Mutational analysis of a minibinder against a MYND-type domain-containing protein

The surface covered by the binder consisted mostly of helices, with small and branched hydrophobic side chains set among charged and aromatic ones. It belonged to a MYND-type domain-containing protein from Agaricomycetidae, and the binder was a helical design of 85 residues. All structures and binding outcomes described here were computed rather than measured.

Target sequence: MGKITDAEEQLKKAVSVRMENGPAYDAAVSVENLGQVHEVKGDLEEARRVRLSHPADIMVCGNYDCPGETFDRSQLLACSGCQSAFYCGRACQVKDWRARHKTFCKKRT

Starting binder sequence: QKELSPEERKEFEEKRERKRELRRQLTMLRLLRAALEDKLEEKKKELKKAGKGDKEEIEEIIEELEKLMKEYSEKIKEVKEKLKQ

Each variant was built on the running best, and its mutations were carried forward only if predicted binding improved. Target residues are identified as such, and all others belong to the binder.

When Y72W was made, the binder was predicted to bind equally well. On helix 2, Y72 had only grazed target Q36 and R100, whereas tryptophan rested against target Y64. Contacts with target L11 and V40 were lost elsewhere, perhaps offsetting this gain, and the starting design was retained.

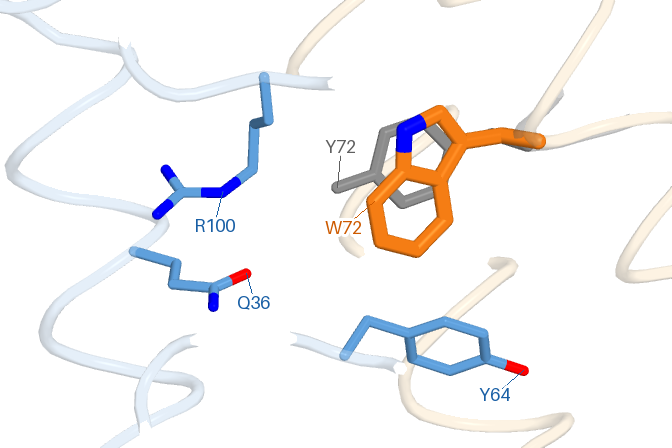
Y72W, with the old side chain in gray, the new one in orange and target Q36, Y64 and R100 in blue. The close-ups each come from a single predicted structure, whose polar contacts are dashed; only those that persist from model to model count as bonds in the text.

The sequence containing R24H+L31V bound far more tightly in the predictions and became the running best. On helix 1, R24 had placed its positive charge beside target R18. Histidine instead hydrogen-bonded to target R18 and S30 and packed against target A14. V31 kept the leucine's contact with target A7 and added target L11 and V37. Both reduced repulsion and broader hydrophobic packing may have contributed.

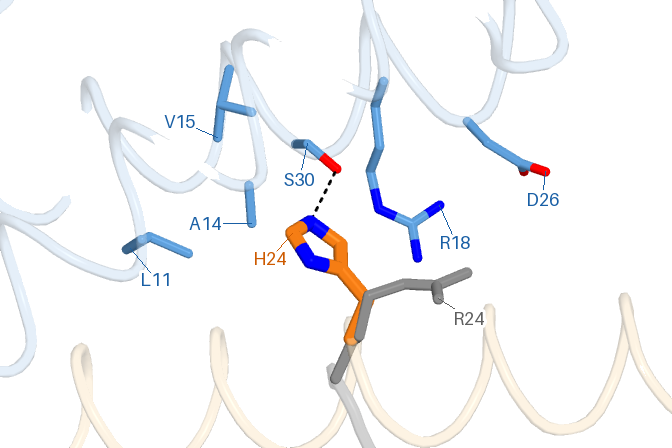
R24H among target A14, R18, D26 and S30.

The E64N variant was expected to bind more tightly than the running best, and replaced it. E64, on helix 2, had made only glancing contact with target R98, A99, K102 and T103. The shorter, neutral asparagine formed a hydrogen bond to target T103, which plausibly explained the gain.

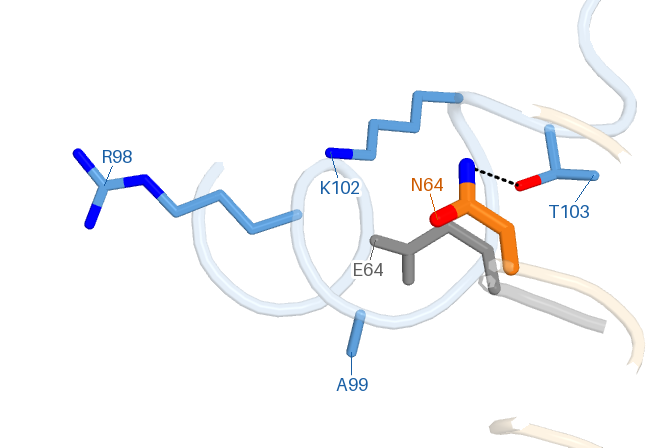
E64N beside target R98, A99, K102 and T103.

Predicted affinity worsened with E21K+L32V, and the pair was discarded. E21 had formed a salt bridge with target R18 while lying near the like charge of target D26, whereas lysine lay against target Y25. L32, in helix 1, had packed against target Q36 and V37, but valine scarcely reached the former. The binder shifted, and the N64 hydrogen bond disappeared.

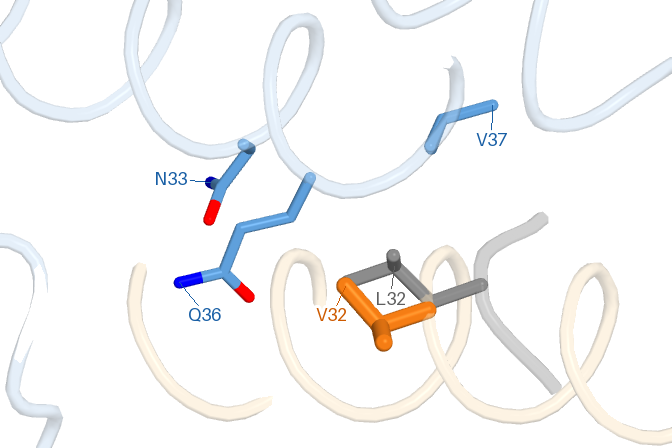
L32V facing target N33, Q36 and V37.

With E21W+L68E, the modelled hold on the target loosened greatly. Tryptophan exchanged the salt bridge for packing against target R18, D26 and V29. On helix 2, glutamate kept the leucine's contact with target R100 but lost target F104, as did L36. A carboxylate probably suited this aromatic patch poorly, although the two mutations were not tested separately.

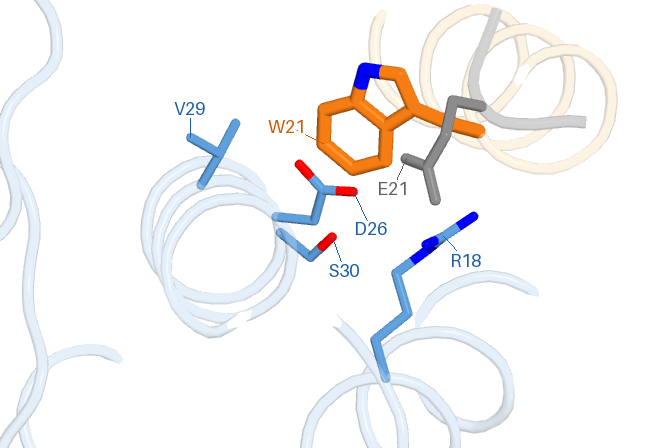
E21W near target R18, D26, V29 and S30.

For predicted binding, L36R+I61A was strongly detrimental. L36 had lain against target V40 and F104, while I61 on helix 2 had just brushed target T103. The variant could not be placed reliably on the target, so its contacts were unknown. A charge at a hydrophobic site, or weaker support from helix 2, might have been responsible.

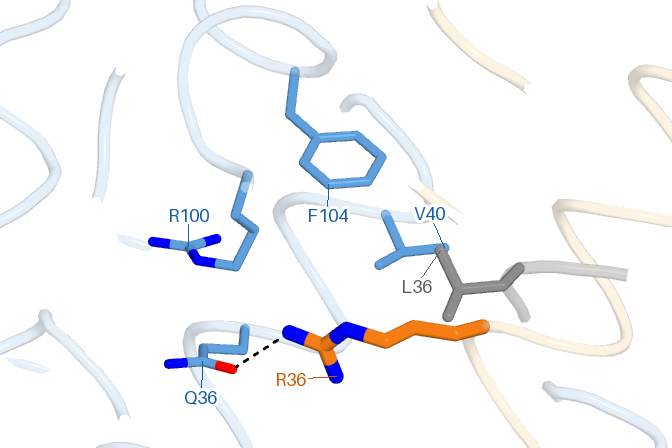
L36R with target Q36, V40, R100 and F104.

When E21K+V31I+K75R was introduced, the binder was predicted to bind better, and all three mutations were kept. K21 traded the glutamate's salt bridge with target R18 for one with target E69, and removed an acid from beside target D26, which now paired with R20. I31 held target A7 and L11 while exchanging target V37 for Q10. R75 packed against target Y64, which lysine had hardly reached. No single mutation could be credited, but the presence of E21K here cast suspicion on L32V in the earlier pair.

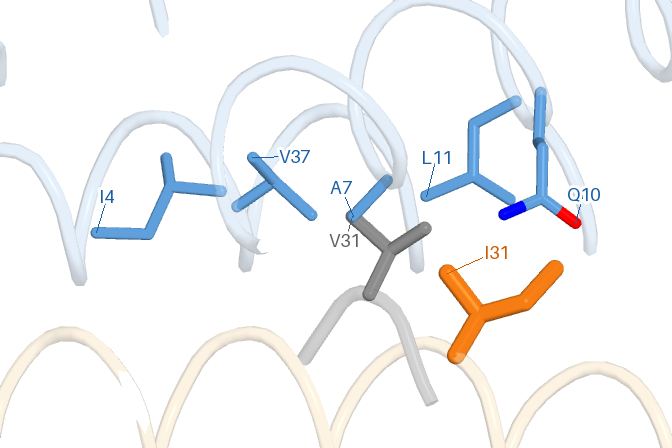
V31I among target I4, A7, Q10, L11 and V37.

The sequence containing L32V+N64D was computed to bind far more loosely. Valine again withdrew from the target helix, losing target N33 and V37 and only skimming target Q36. Aspartate, which lacks the amide donor of asparagine, lost the hydrogen bond to target T103 and found no stable partner. Both binder helices thus gave up contacts.

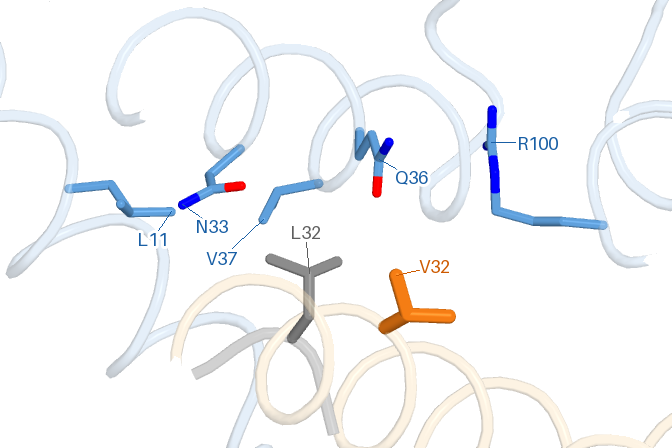
L32V with target L11, N33, Q36, V37 and R100.

The M28Y variant was expected to bind about as well as the running best and was not adopted. Tyrosine preserved the methionine's packing against target L11 and N33, added target V29, and hydrogen-bonded to target R18 and S30. Its helix 1 neighbours H24 and L32 lost contacts, however, suggesting that the ring merely redistributed the interactions.

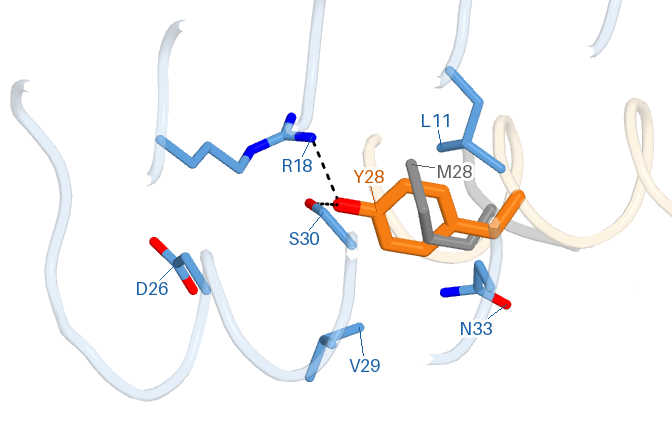
M28Y among target L11, R18, V29, S30 and N33.

Predicted affinity fell sharply with Q25E+M28K+L68A. Q25 had hydrogen-bonded to target Y64, M28 had covered target L11 and N33, and L68 had rested on target R100 and F104. No dependable arrangement of the complex emerged. Removing hydrophobic packing from both helices while introducing two charges was a plausible cause.

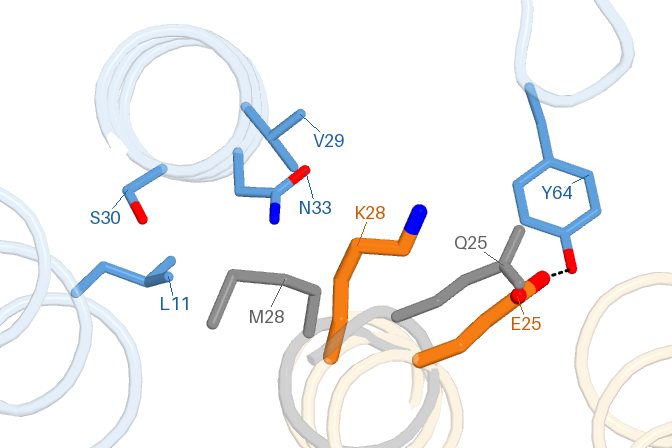
M28K and Q25E with target L11, N33 and Y64.

With E37Q+K39R, the computed hold on the target loosened. Farther along helix 1, E37 had formed a salt bridge with target K3, whereas glutamine made no lasting contact. R39 retained the lysine's hydrogen bond to the backbone of target V40 and added one to that of target K41. This apparently did not compensate for the losses at target K3, which also parted from A34.

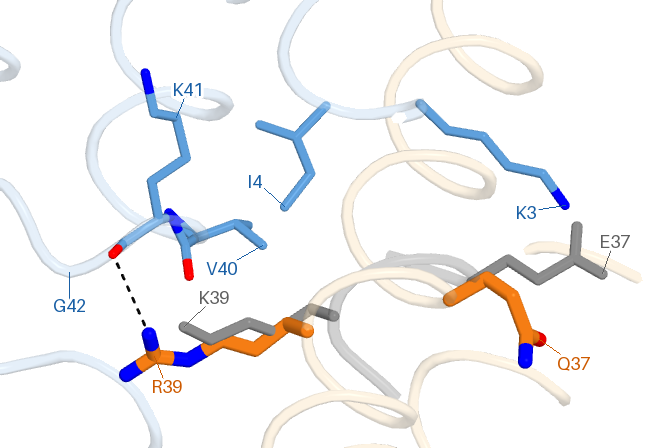
K39R and E37Q near target K3, I4, V40 and K41.

In terms of predicted binding, E37D+L68A was detrimental. Aspartate preserved the salt bridge with target K3, but alanine gave up the leucine's packing against target R100 and F104 and only grazed target A99. The N64 hydrogen bond was also lost. The contacts pointed toward the truncation of L68, without excluding a cost from the shorter acid.

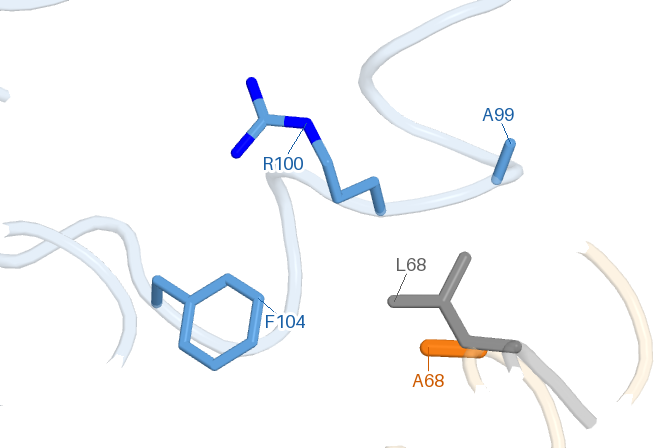
L68A beside target A99, R100 and F104.

When A35W was made, the binder was predicted to bind worse. Alanine had touched only target I4, while tryptophan also reached target E8, V37 and K41. However, A34 and D38 lost their packing against target K3, and D38 lost its hydrogen bond to the backbone of target I4. The bulky ring may have wedged helix 1 away from the target's amino terminus.

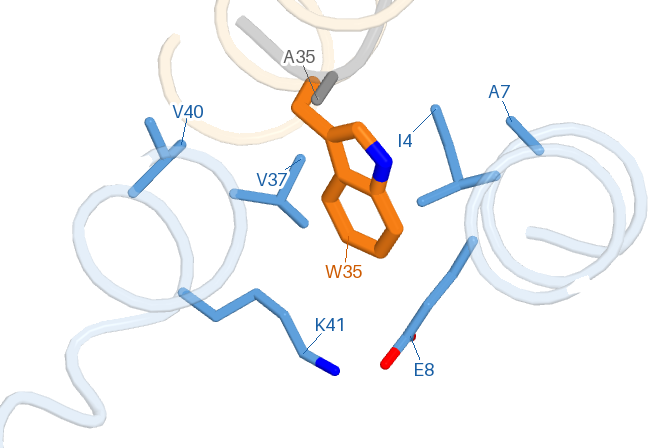
A35W among target I4, E8, V37 and K41.

The sequence containing L32A bound far more loosely in the modelled complex. The leucine's contacts with target N33, Q36 and V37 vanished, and the binder moved so that alanine met target R100, while H24 separated from target R18 and D26. As a single mutation, this gave the clearest evidence that L32 helped to position helix 1.

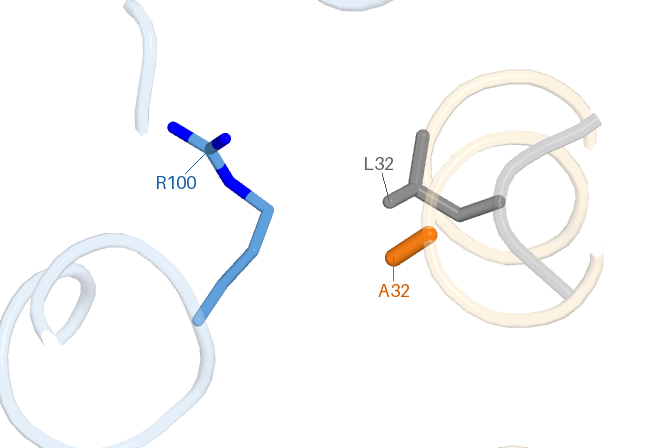
L32A and target R100, with the old binder laid onto the new pose.

The Q25K variant was expected to bind more tightly than the running best and was carried forward. Lysine still lay against target Y64 but lacked the glutamine's hydrogen bond to it, and H24 lost its packing against target R18. These contacts did not explain the improvement.

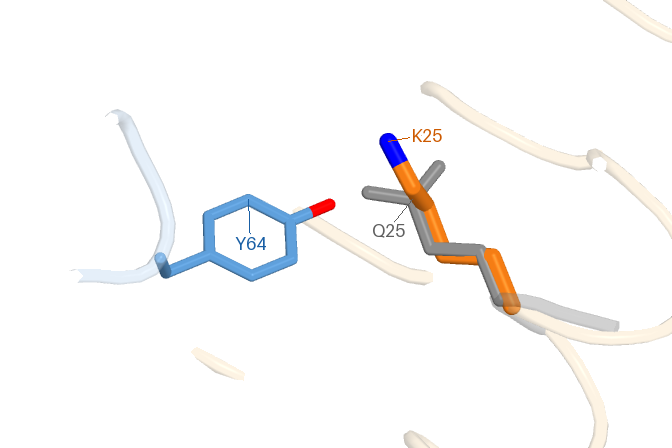
Q25K beside target Y64.

Computed affinity worsened greatly with L68D+R75M+V79F, all on helix 2. M75 maintained the arginine's contact with target Y64, and F79 packed against the same ring, which valine had only brushed. Aspartate hydrogen-bonded to target T103 but abandoned the leucine's partners, target R100 and F104. Every variant that replaced L68 had lost the latter contact or any reliable placement, which implicated this position, although it was never mutated alone.

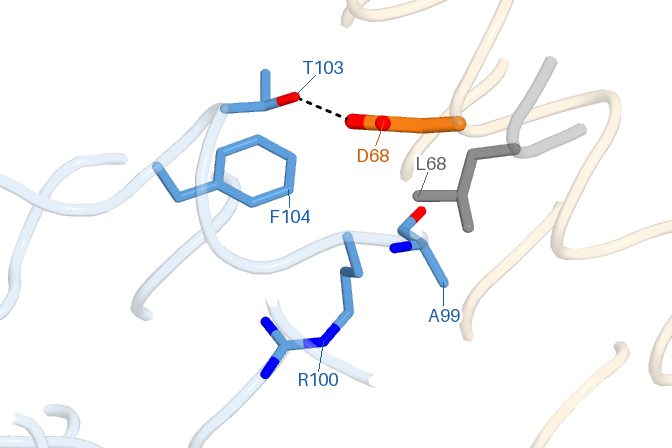
L68D near target A99, R100, T103 and F104.

The best design overall was therefore the Q25K variant, which carried E21K+R24H+Q25K+L31I+E64N+K75R relative to the start. It was predicted to bind far better than the starting design, and its interface was modelled with confidence.

Final binder sequence: QKELSPEERKEFEEKRERKRKLRHKLTMLRILRAALEDKLEEKKKELKKAGKGDKEEIEEIIENLEKLMKEYSERIKEVKEKLKQ

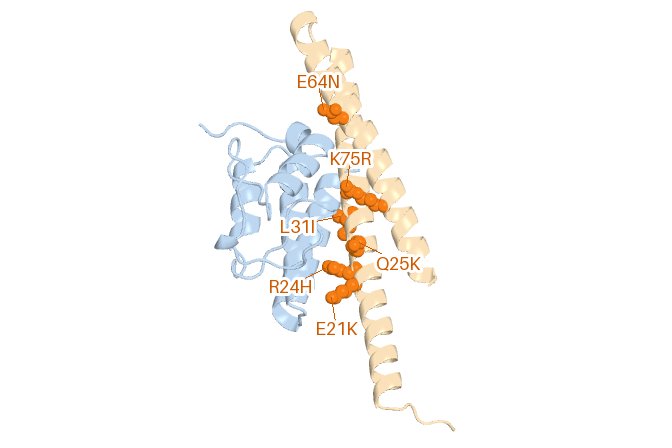
The final complex, with the target in pale blue, the binder in pale orange and side chains that differ from the start as orange spheres.

Taken together, the predictions favored a hydrophobic centre shared between the two helices. It comprised leucine at position 32 against target N33, Q36 and V37, a β-branched residue at 31 against target A7 and L11, methionine or tyrosine at 28, and leucines at 65 and 68 against target F104. Around this centre they favored histidine at 24 near target D26 and S30, asparagine at 64 for target T103, and an acid at 37 for target K3. Long basic side chains at 25 and 75 suited target Y64, and lysine at 21 accompanied the pairing of R20 with target D26. Several of these preferences rested on combined mutations.

The predictions disfavored shortening L32, placing a bulky ring at 35, and variants that put alanine or an acid at 68 or a positive charge at 28 or 36. Larger aromatic side chains gained contacts without improving predicted binding, so preserving the existing fit appeared to matter more than covering additional surface.